The target is a Rap1a immunity protein domain-containing protein from Alphaproteobacteria.

Target sequence: MMIFFLRVSIILFSCINYSYAKDNNFTDYPLSFIVESCLITKQRSFPESIEQEQFYENKKKYYTCMNFIMSLSTTLNRRCISSKKKEISPENAMTFADLSNVNSTSDLINEIIEYSNKYPHFLNQIGWLHASKAISQKWPCK

Starting antibody Fv, numbered sequentially along each chain: VH: EVQLQQSGTVLARPGTSVKMSCKASGYTVTNYAIHWVKQRPGQGLEWIGSISFKTGKANYKQKFKGKAKLTAVTSASTAYMEVNSLTNEDSAVYYCTRPRGFRGFAYWGQGTLVTVSA VL: DIQMTQTTSSLSASLGDRVTIGCRASQDIERYVNWYQQKPDGAVRLLIYYASNLASGVPSRFSGSGSGTHFSLTISNLEQEDIGTYFCHQDLKLPTTFGSGTKLEIK

Folding the sequences together gives this model.
Amino acid sequence: MMIFFLRVSIILFSCINYSYAKDNNFTDYPLSFIVESCLITKQRSFPESIEQEQFYENKKKYYTCMNFIMSLSTTLNRRCISSKKKEISPENAMTFADLSNVNSTSDLINEIIEYSNKYPHFLNQIGWLHASKAISQKWPCK
Amino acid sequence: EVQLQQSGTVLARPGTSVKMSCKASGYTVTNYAIHWVKQRPGQGLEWIGSISFKTGKANYKQKFKGKAKLTAVTSASTAYMEVNSLTNEDSAVYYCTRPRGFRGFAYWGQGTLVTVSA
Amino acid sequence: DIQMTQTTSSLSASLGDRVTIGCRASQDIERYVNWYQQKPDGAVRLLIYYASNLASGVPSRFSGSGSGTHFSLTISNLEQEDIGTYFCHQDLKLPTTFGSGTKLEIK
């Protein structure tokens, strides 16, 4: 699984130029869909043990989560790097995160799931917005 | 270690049937489906279908419905494929294979060569 | 059914070369493409899954790219052991389908 990567920031820089350009448009998913998709990455059983149709449905959710996390972490970390080079704060409350010491995508996923459990009234709101807040609160850009 | 061991080469006559096996080891077989892939001489790979040890349910590519029969015996950790009404078009190497999670086919058997000749 | 097309049926290259093998899908398959190597003895090995992820135990000189309908496999620093036939594979929809293969020879 991709959650065994040791350095998210390095891997994300290598993947960003290609993957993000090809798989954008995550911004309209509700938080509930992101959490549901990312819960697939937390399965304890082997995914091949389920019915064929459900297997393919879960495969799409799994990769939706992974693509979302890669795009989000890349964006937030890139903003943090740019912010440190410039003193100008962006308008519209853009979120930043310092992910240089994050060792796996599993930690990012866990934080988003925990955030959604704490604030269930945000489940029908924009997933990108709330996932960004969850990550930036845990790993602030400083 | 995950292994898929296939039965040996078959020389068969037109109009007969062949039943080949794929014995799985190194994992809990009810956790994974076994897929079957055909390769004619000098040709590419063609998916035939899949069989679940857990449910016994098979899925087939349309052209192989009625031509191939996929079964699995959990107590023997073995999946089987029977190909009926053999013709020269059935002469091929047949592979069994298994995915790893949501990835591609990560584990492959060594293949079973079937030759159909009069 | 989704057709996977590999227009180059064979390639000849030298040790140390960078080789790129292409694959096209008949419809948008997002990133649901895998790549396999078949050795001359018939043994098949997963190289790349989900367009660009390296399978376990595969050397880092192999890489994959693409999204939508156009995909490629790149082998940098070609080695003698890379002889074989390379297949792309879509696993977005059943029936899952393979390209016709590209045979790689080293001169």
């Amino acid at each position: 699984m991709m959650i065994f990567f040791l350095r998210v920031s390095i891997i994300l820089f290598s993947c960003i130029n290609y993957s993000y350009a090809k798989d954008n448009n995550f911004t309209d998913y509700p938080l509930s869909f992101i959490v549901e998709s990312c819960l697939i990455t937390k399965q304890r059983s082997f995914p091949e043990s389920i019915e064929q149709e459900q297997f393919y449905e879960n495969k799409k959710k799994y990769y939706t989560c992974m693509n979302f996390i890669m795009s989000l972490s890349t964006t937030l970390n890139r903003r943090c790097i740019s912010s440190k080079k410039k003193e100008i704060s962006p308008e519209n409350a853009m979120t930043f995160a310092d992910l240089s010491n994050v060792n796996s995508t599993s930690d990012l996923i866990n934080e988003i799931i925990e955030y959604s459990n704490k604030y269930p009234h945000f489940l029908n709101q924009i997933g990108w917005l709330h996932a960004s807040k969850a990550i930036s609160q845990k790993w602030p850009c400083k | 270690e995950v292994q898929l061991q296939q039965s040996g080469t078959v020389l068969a006559r037109p109009g007969t049937s062949v039943k080949m096996s794929c014995k799985a080891s190194g994992y809990t077989v009810t956790n994974y489906a076994i897929h079957w892939v055909k390769q004619r001489p000098g040709q590419g790979l063609e998916w035939i279908g899949s069989i679940s040890f857990k449910t016994g349910k098979a899925n087939y590519k349309q052209k192989f419905k009625g031509k191939a029969k996929l079964t699995a015996v959990t107590s023997a950790s073995t999946a089987y494929m029977e190909v009926n009404s053999l013709t020269n078009e059935d002469s091929a190497v047949y592979y069994c294979t298994r995915p790893r999670g949501f990835r591609g086919f990560a584990y492959w058997g060594q293949g079973t060569l079937v030759t159909v000749s009069a | 059914d989704i057709q996977m097309t590999q227009t180059t049926s064979s390639l000849s290259a030298s040790l140390g070369d960078r080789v790129t093998i292409g694959c096209r899908a008949s419809q948008d398959i997002e990133r649901y493409v895998n790549w396999y190597q078949q050795k001359p003895d018939g043994a098949v090995r997963l190289l790349i899954y989900y367009a660009s992820n390296l399978a376990s135990g595969v050397p880092s000189r192999f890489s994959g790219s693409g999204s939508g309908t156009h995909f490629s496999l790149t082998i940098s620093n070609l080695e003698q052991e890379d002889i074989g036939t390379y297949f792309c594979h879509q696993d977005l929809k059943l029936p899952t389908t393979f390209g016709s293969g590209t045979k790689l020879e080293i001169k």

All structures and changes in binding described here are computed predictions, not measurements.

The first mutant, heavy-chain F102V + light-chain D91E, ranks far worse than the starting antibody, which remains the template. In the template, heavy-chain Phe102 in CDR-H3 nestles among target Ile40, Phe55, Asn58, Lys59, Tyr62 and Tyr63, while light-chain Asp91 in CDR-L3 forms a salt bridge with target Lys59. The mutant cannot be placed reliably on the target, so its contacts are unknown. Valine may fill too little of the ring's space, and the longer glutamate may misplace the charge, but the two effects cannot be separated.

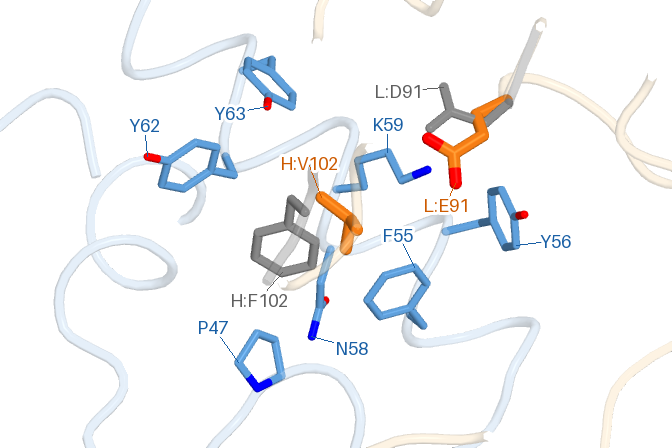
Heavy-chain F102V + light-chain D91E laid onto the template's pose near target Phe55, Lys59, Tyr62 and Tyr63, with old side chains gray, new ones orange and target residues blue. The close-ups each come from a single predicted structure, whose polar contacts are dashed; only those that persist from model to model count as bonds in the text.

Heavy-chain N31D+S52Y ranks better and becomes the template. In CDR-H1, Asn31 only grazes target Phe46 and Glu48, whereas Asp31 lies against target Arg44 and Ser45 and makes a backbone-to-backbone hydrogen bond with Phe46. In CDR-H2, Ser52 has no consistent partner, but the larger Tyr52 reaches target Pro47. The antibody shifts, and heavy-chain Phe102 trades its packing against target Tyr63 for Gln43. An acid near an arginine and a ring against a proline are both plausible gains, though neither replacement is tested alone.

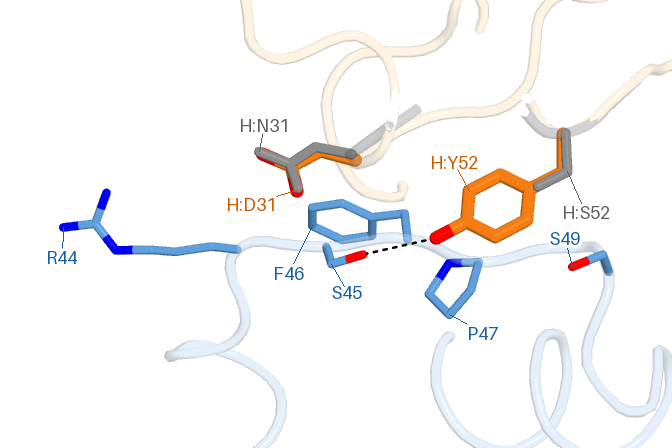
Heavy-chain N31D+S52Y beside target Arg44, Ser45, Phe46 and Pro47, with the earlier antibody laid onto the new pose.

With light-chain Y32F, the antibody ranks worse than the template. This CDR-L1 residue rests against target Lys59, Lys60 and Tyr63 with or without its hydroxyl. The differences lie elsewhere: heavy-chain Phe102 switches from target Gln43 back to Tyr63, and light-chain Leu92 takes over from Leu94 against target Tyr56. These small rearrangements do not clearly explain the drop.

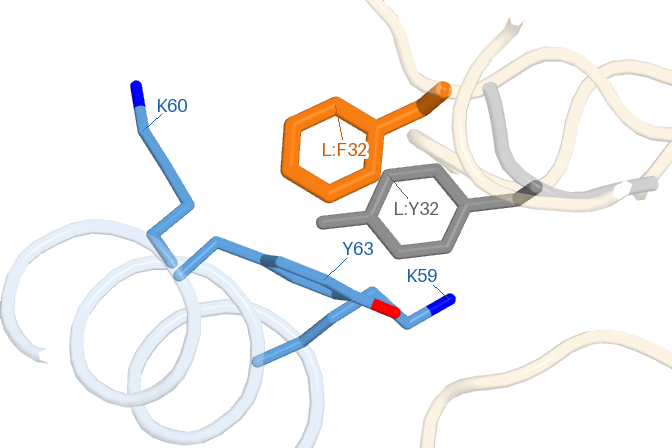
Light-chain Y32F with target Lys59, Lys60 and Tyr63.

The light-chain pair Y49H+L94F ranks worse. Framework Tyr49 hardly reaches target Tyr63, while His49 both touches it and hydrogen-bonds to it. In CDR-L3, Leu94 contacts target Gln52 and Tyr56, but Phe94 keeps only Gln52. Heavy-chain Asp31 gains a salt bridge with target Arg44, and light-chain Tyr50 loses its hydrogen bond to target Asn67. The losses may outweigh the new polar contacts, and either replacement could be responsible. Neither is kept.

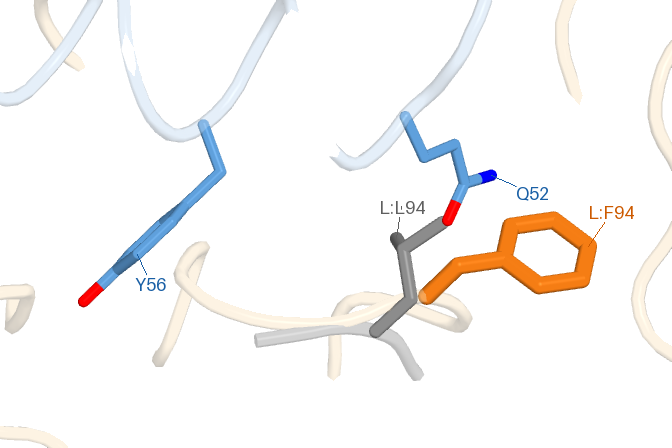
Light-chain L94F with target Gln52 and Tyr56.

Combining heavy-chain Y32F+F102P gives a mutant that ranks far worse. In the template, Tyr32 in CDR-H1 leans on target Phe46, and Phe102 adds a backbone hydrogen bond with target Tyr63 to its extensive packing. No dependable arrangement of the complex emerges for the mutant. Proline is the likelier cause, since it removes the aromatic ring, lacks a backbone NH and constrains the loop, but a contribution from Y32F cannot be excluded.

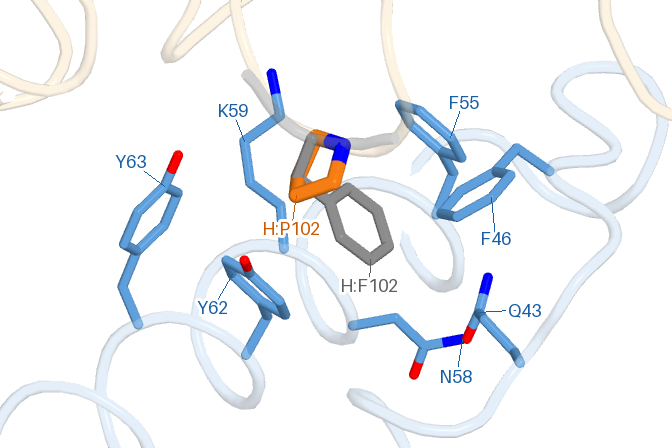
Heavy-chain F102P laid onto the template's pose among target Phe46, Phe55, Lys59, Tyr62 and Tyr63.

Light-chain Y32H ranks worse. Where tyrosine spans target Lys59, Lys60 and Tyr63, histidine reaches only Lys59, to which it also hydrogen-bonds. The antibody shifts, heavy-chain Asp31 loses target Ser45 and its backbone bond with Phe46, and heavy-chain Phe102 exchanges target Gln43 for Tyr63. The smaller, more polar ring appears to give up more in packing than its hydrogen bond returns.

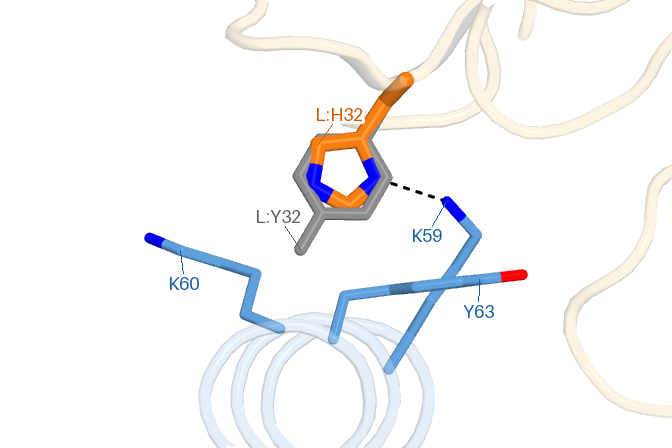
Light-chain Y32H near target Lys59, Lys60 and Tyr63, with the template laid onto the mutant's pose.

The heavy-chain replacement P99R ranks better and joins N31D+S52Y in the template. Pro99 in CDR-H3 only brushes target Glu48. Arg99 forms a salt bridge with that glutamate, lies along it and target Phe55, and hydrogen-bonds to target Tyr56. Arginine seems well matched to this spot, with a long stem for packing and a positive tip that donates hydrogen bonds.

Nearby, light-chain Asp91 gains packing and a hydrogen bond with target Tyr56, and heavy-chain Phe102 again lies against target Tyr63. CDR-H1 loosens, as heavy-chain Asp31 loses target Ser45 and the backbone bond with Phe46, and heavy-chain Tyr32 also leaves Phe46. The contacts gained by CDR-H3 and CDR-L3 apparently more than compensate.

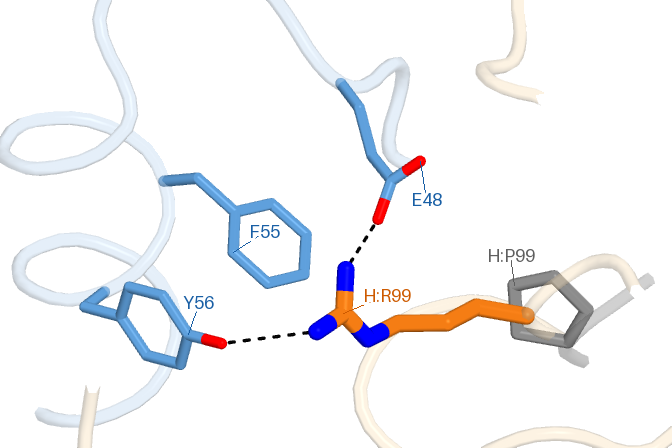
Heavy-chain P99R with target Glu48, Phe55 and Tyr56.

Light-chain L94S ranks about level with this template and is not carried forward. Leucine's packing against target Gln52 and Tyr56 gives way to a hydrogen bond from serine to Gln52. Either the polar contact offsets the lost packing, or this position contributes little here.

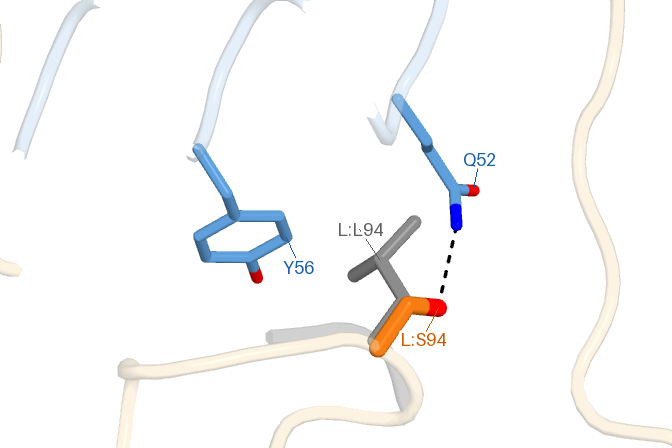
Light-chain L94S near target Gln52 and Tyr56, with the template laid onto the mutant's pose.

Light-chain Y32F, now made in the presence of heavy-chain Arg99, leaves the ranking essentially unchanged, and the template keeps its tyrosine. Tyr32 contacts target Lys59 and Lys60; Phe32 holds both and adds Tyr63. The ring seems sufficient in this setting. Since the same replacement ranks worse in the earlier template, any value in the hydroxyl appears to depend on the rest of the interface.

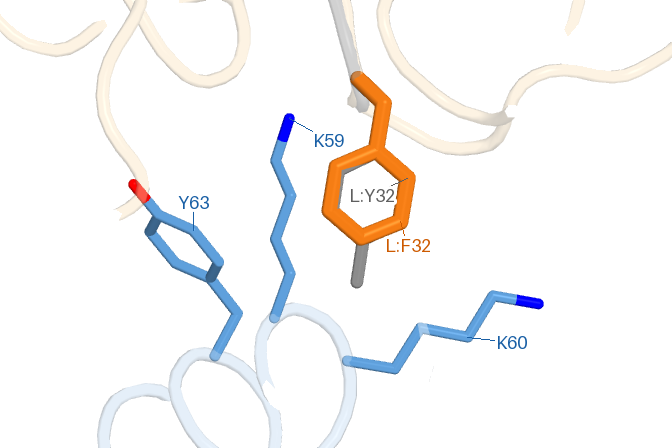
Light-chain Y32F near target Lys59, Lys60 and Tyr63, with the template superimposed on the mutant's pose.

Heavy-chain R103F ranks about the same as the template and is not adopted. Arg103 in CDR-H3 makes only glancing contact with target Tyr63, whereas Phe103 settles against target Phe46 and Tyr62. In addition, heavy-chain Asp31 reaches target Pro47, heavy-chain Tyr52 hydrogen-bonds to target Gln52, and light-chain Tyr32 meets target Tyr63. It is unclear why these gains bring no benefit, but they show that more contacts need not mean stronger predicted binding.

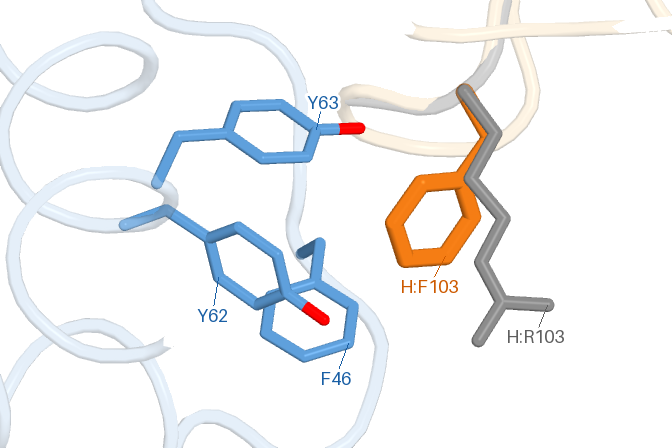
Heavy-chain R103F with target Phe46, Tyr62 and Tyr63.

The mutant carrying light-chain Y49K+L94V ranks worse. Lys49 lacks even tyrosine's faint contact with target Tyr63, while Val94 retains leucine's partners, target Gln52 and Tyr56. The more telling changes are indirect: heavy-chain Phe102 loses both its packing and its backbone hydrogen bond with target Tyr63, and light-chain Asp91 no longer rests against target Tyr56. New contacts from heavy-chain Asp31 to target Ser45 and from light-chain Tyr32 to target Tyr63 seem not to make up for this. The effect cannot be assigned to either replacement alone.

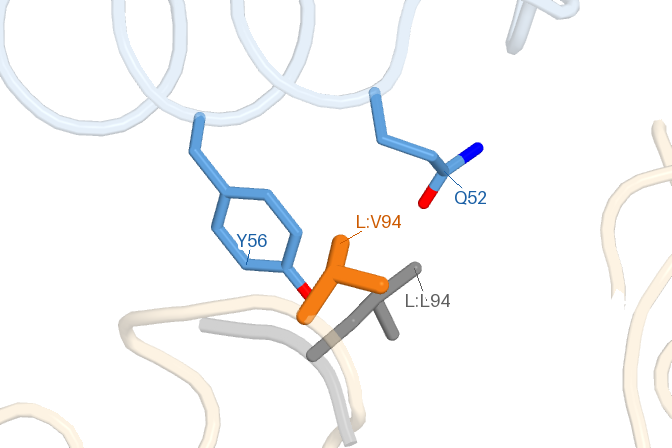
Light-chain L94V with target Gln52 and Tyr56.

With heavy-chain K57Y, the antibody ranks far worse. Lys57 in CDR-H2 sits at the edge of the interface, just skimming target Ile50. The mutant is modelled in a different pose, with Tyr57 against target Tyr29 and Pro30, outside the template's site. An exposed aromatic ring may encourage this less favorable arrangement, and losing the positive charge may also matter. Even a residue with little direct contact can be costly to replace.

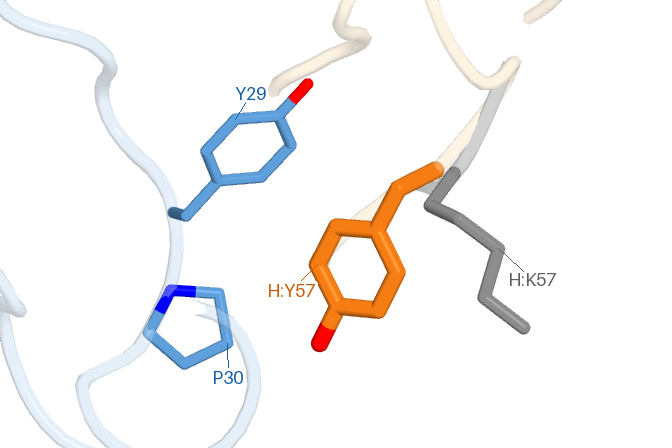
Heavy-chain K57Y near target Tyr29 and Pro30, with the template laid onto the mutant's pose.

Heavy-chain F102L ranks far worse. Leucine still touches target Phe46, Phe55, Lys59 and Tyr62, but it loses phenylalanine's contacts with Ile40, Asn58 and Tyr63, including the backbone hydrogen bond. Light-chain Asp91 also loses its packing against target Tyr56. This mutant isolates position 102 and suggests that hydrophobicity is not enough: the pocket seems to need a broad, flat ring. That reading fits the large drops in the double mutants carrying valine or proline here.

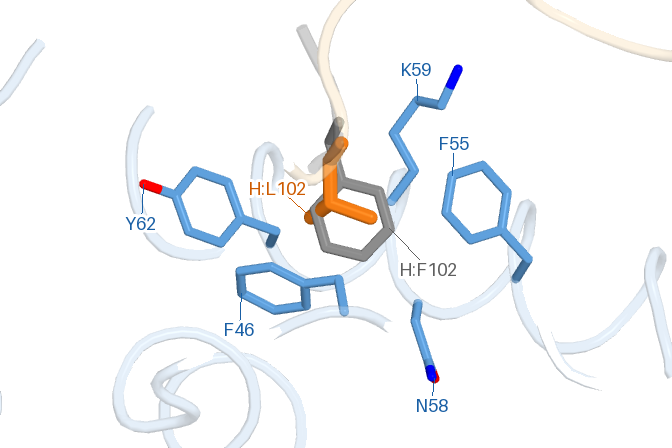
Heavy-chain F102L among target Phe46, Phe55, Asn58, Lys59 and Tyr62, with the template laid onto the mutant's pose.

The light-chain replacement Y50R ranks worse. Tyr50 in CDR-L2 lies against target Tyr63 and hydrogen-bonds to target Asn67. Arginine preserves the contact with Tyr63 but not the bond. Tyrosine probably suits this position because its rigid ring provides aromatic packing while holding the hydroxyl within reach of the asparagine.

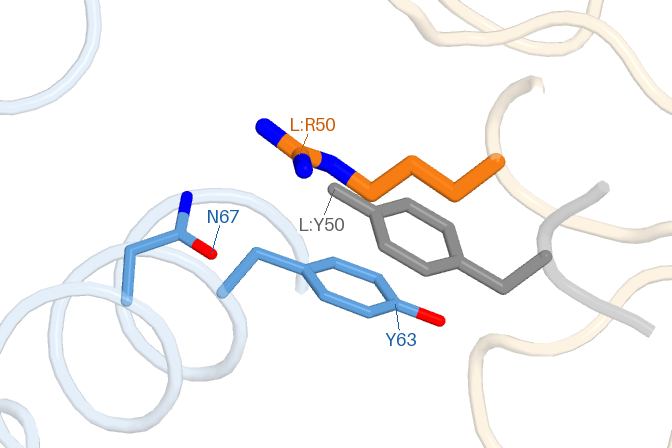
Light-chain Y50R with target Tyr63 and Asn67.

The best design overall carries heavy-chain N31D+S52Y+P99R with an unchanged light chain. It ranks far better than the starting antibody, and its interface is predicted with confidence.

Final sequence: VH: EVQLQQSGTVLARPGTSVKMSCKASGYTVTDYAIHWVKQRPGQGLEWIGSIYFKTGKANYKQKFKGKAKLTAVTSASTAYMEVNSLTNEDSAVYYCTRRRGFRGFAYWGQGTLVTVSA VL: DIQMTQTTSSLSASLGDRVTIGCRASQDIERYVNWYQQKPDGAVRLLIYYASNLASGVPSRFSGSGSGTHFSLTISNLEQEDIGTYFCHQDLKLPTTFGSGTKLEIK

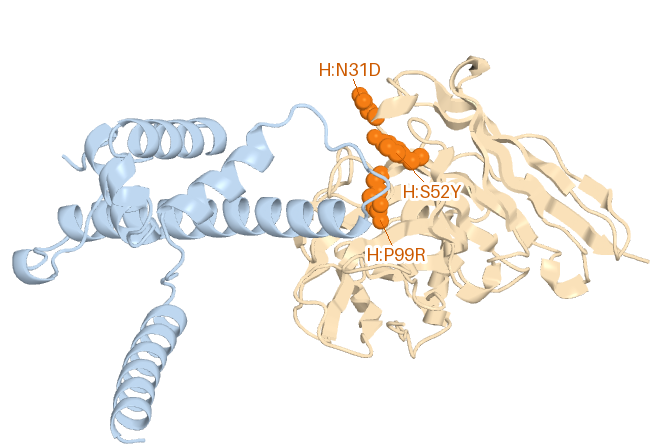
The whole final complex, with the target pale blue, the antibody pale orange and the side chains of heavy-chain N31D+S52Y+P99R as orange spheres.

Against this target, the predictions favor an interface built around CDR-H3. Heavy-chain position 102 calls for phenylalanine, which fills the pocket formed by target Ile40, Phe46, Phe55, Asn58, Lys59, Tyr62 and Tyr63. Heavy-chain position 99 benefits from arginine, a long, positive side chain that pairs with target Glu48 and reaches Tyr56. Heavy-chain Ala33, His35 and Tyr52 surround the same glutamate, with His35 supplying a hydrogen bond and Tyr52 also touching target Ser49. Heavy-chain Asp31 and Tyr52 are favored as a pair, although only Tyr52 is among the final design's main contacts.

On the light chain, the predictions favor keeping a six-membered aromatic ring at position 32 against target Lys59 and Lys60, and tyrosine at position 50 for target Tyr63 and Asn67. Light-chain Asp91 and Glu30 form salt bridges with target Lys59 and Lys60 respectively, though neither is tested alone. Serine at light-chain 94 and phenylalanine at heavy-chain 103 are tolerated without gain. The replacements to avoid are, above all, smaller nonaromatic residues at heavy-chain 102 and tyrosine at heavy-chain 57, followed by light-chain Y32H, Y50R, Y49H+L94F and Y49K+L94V.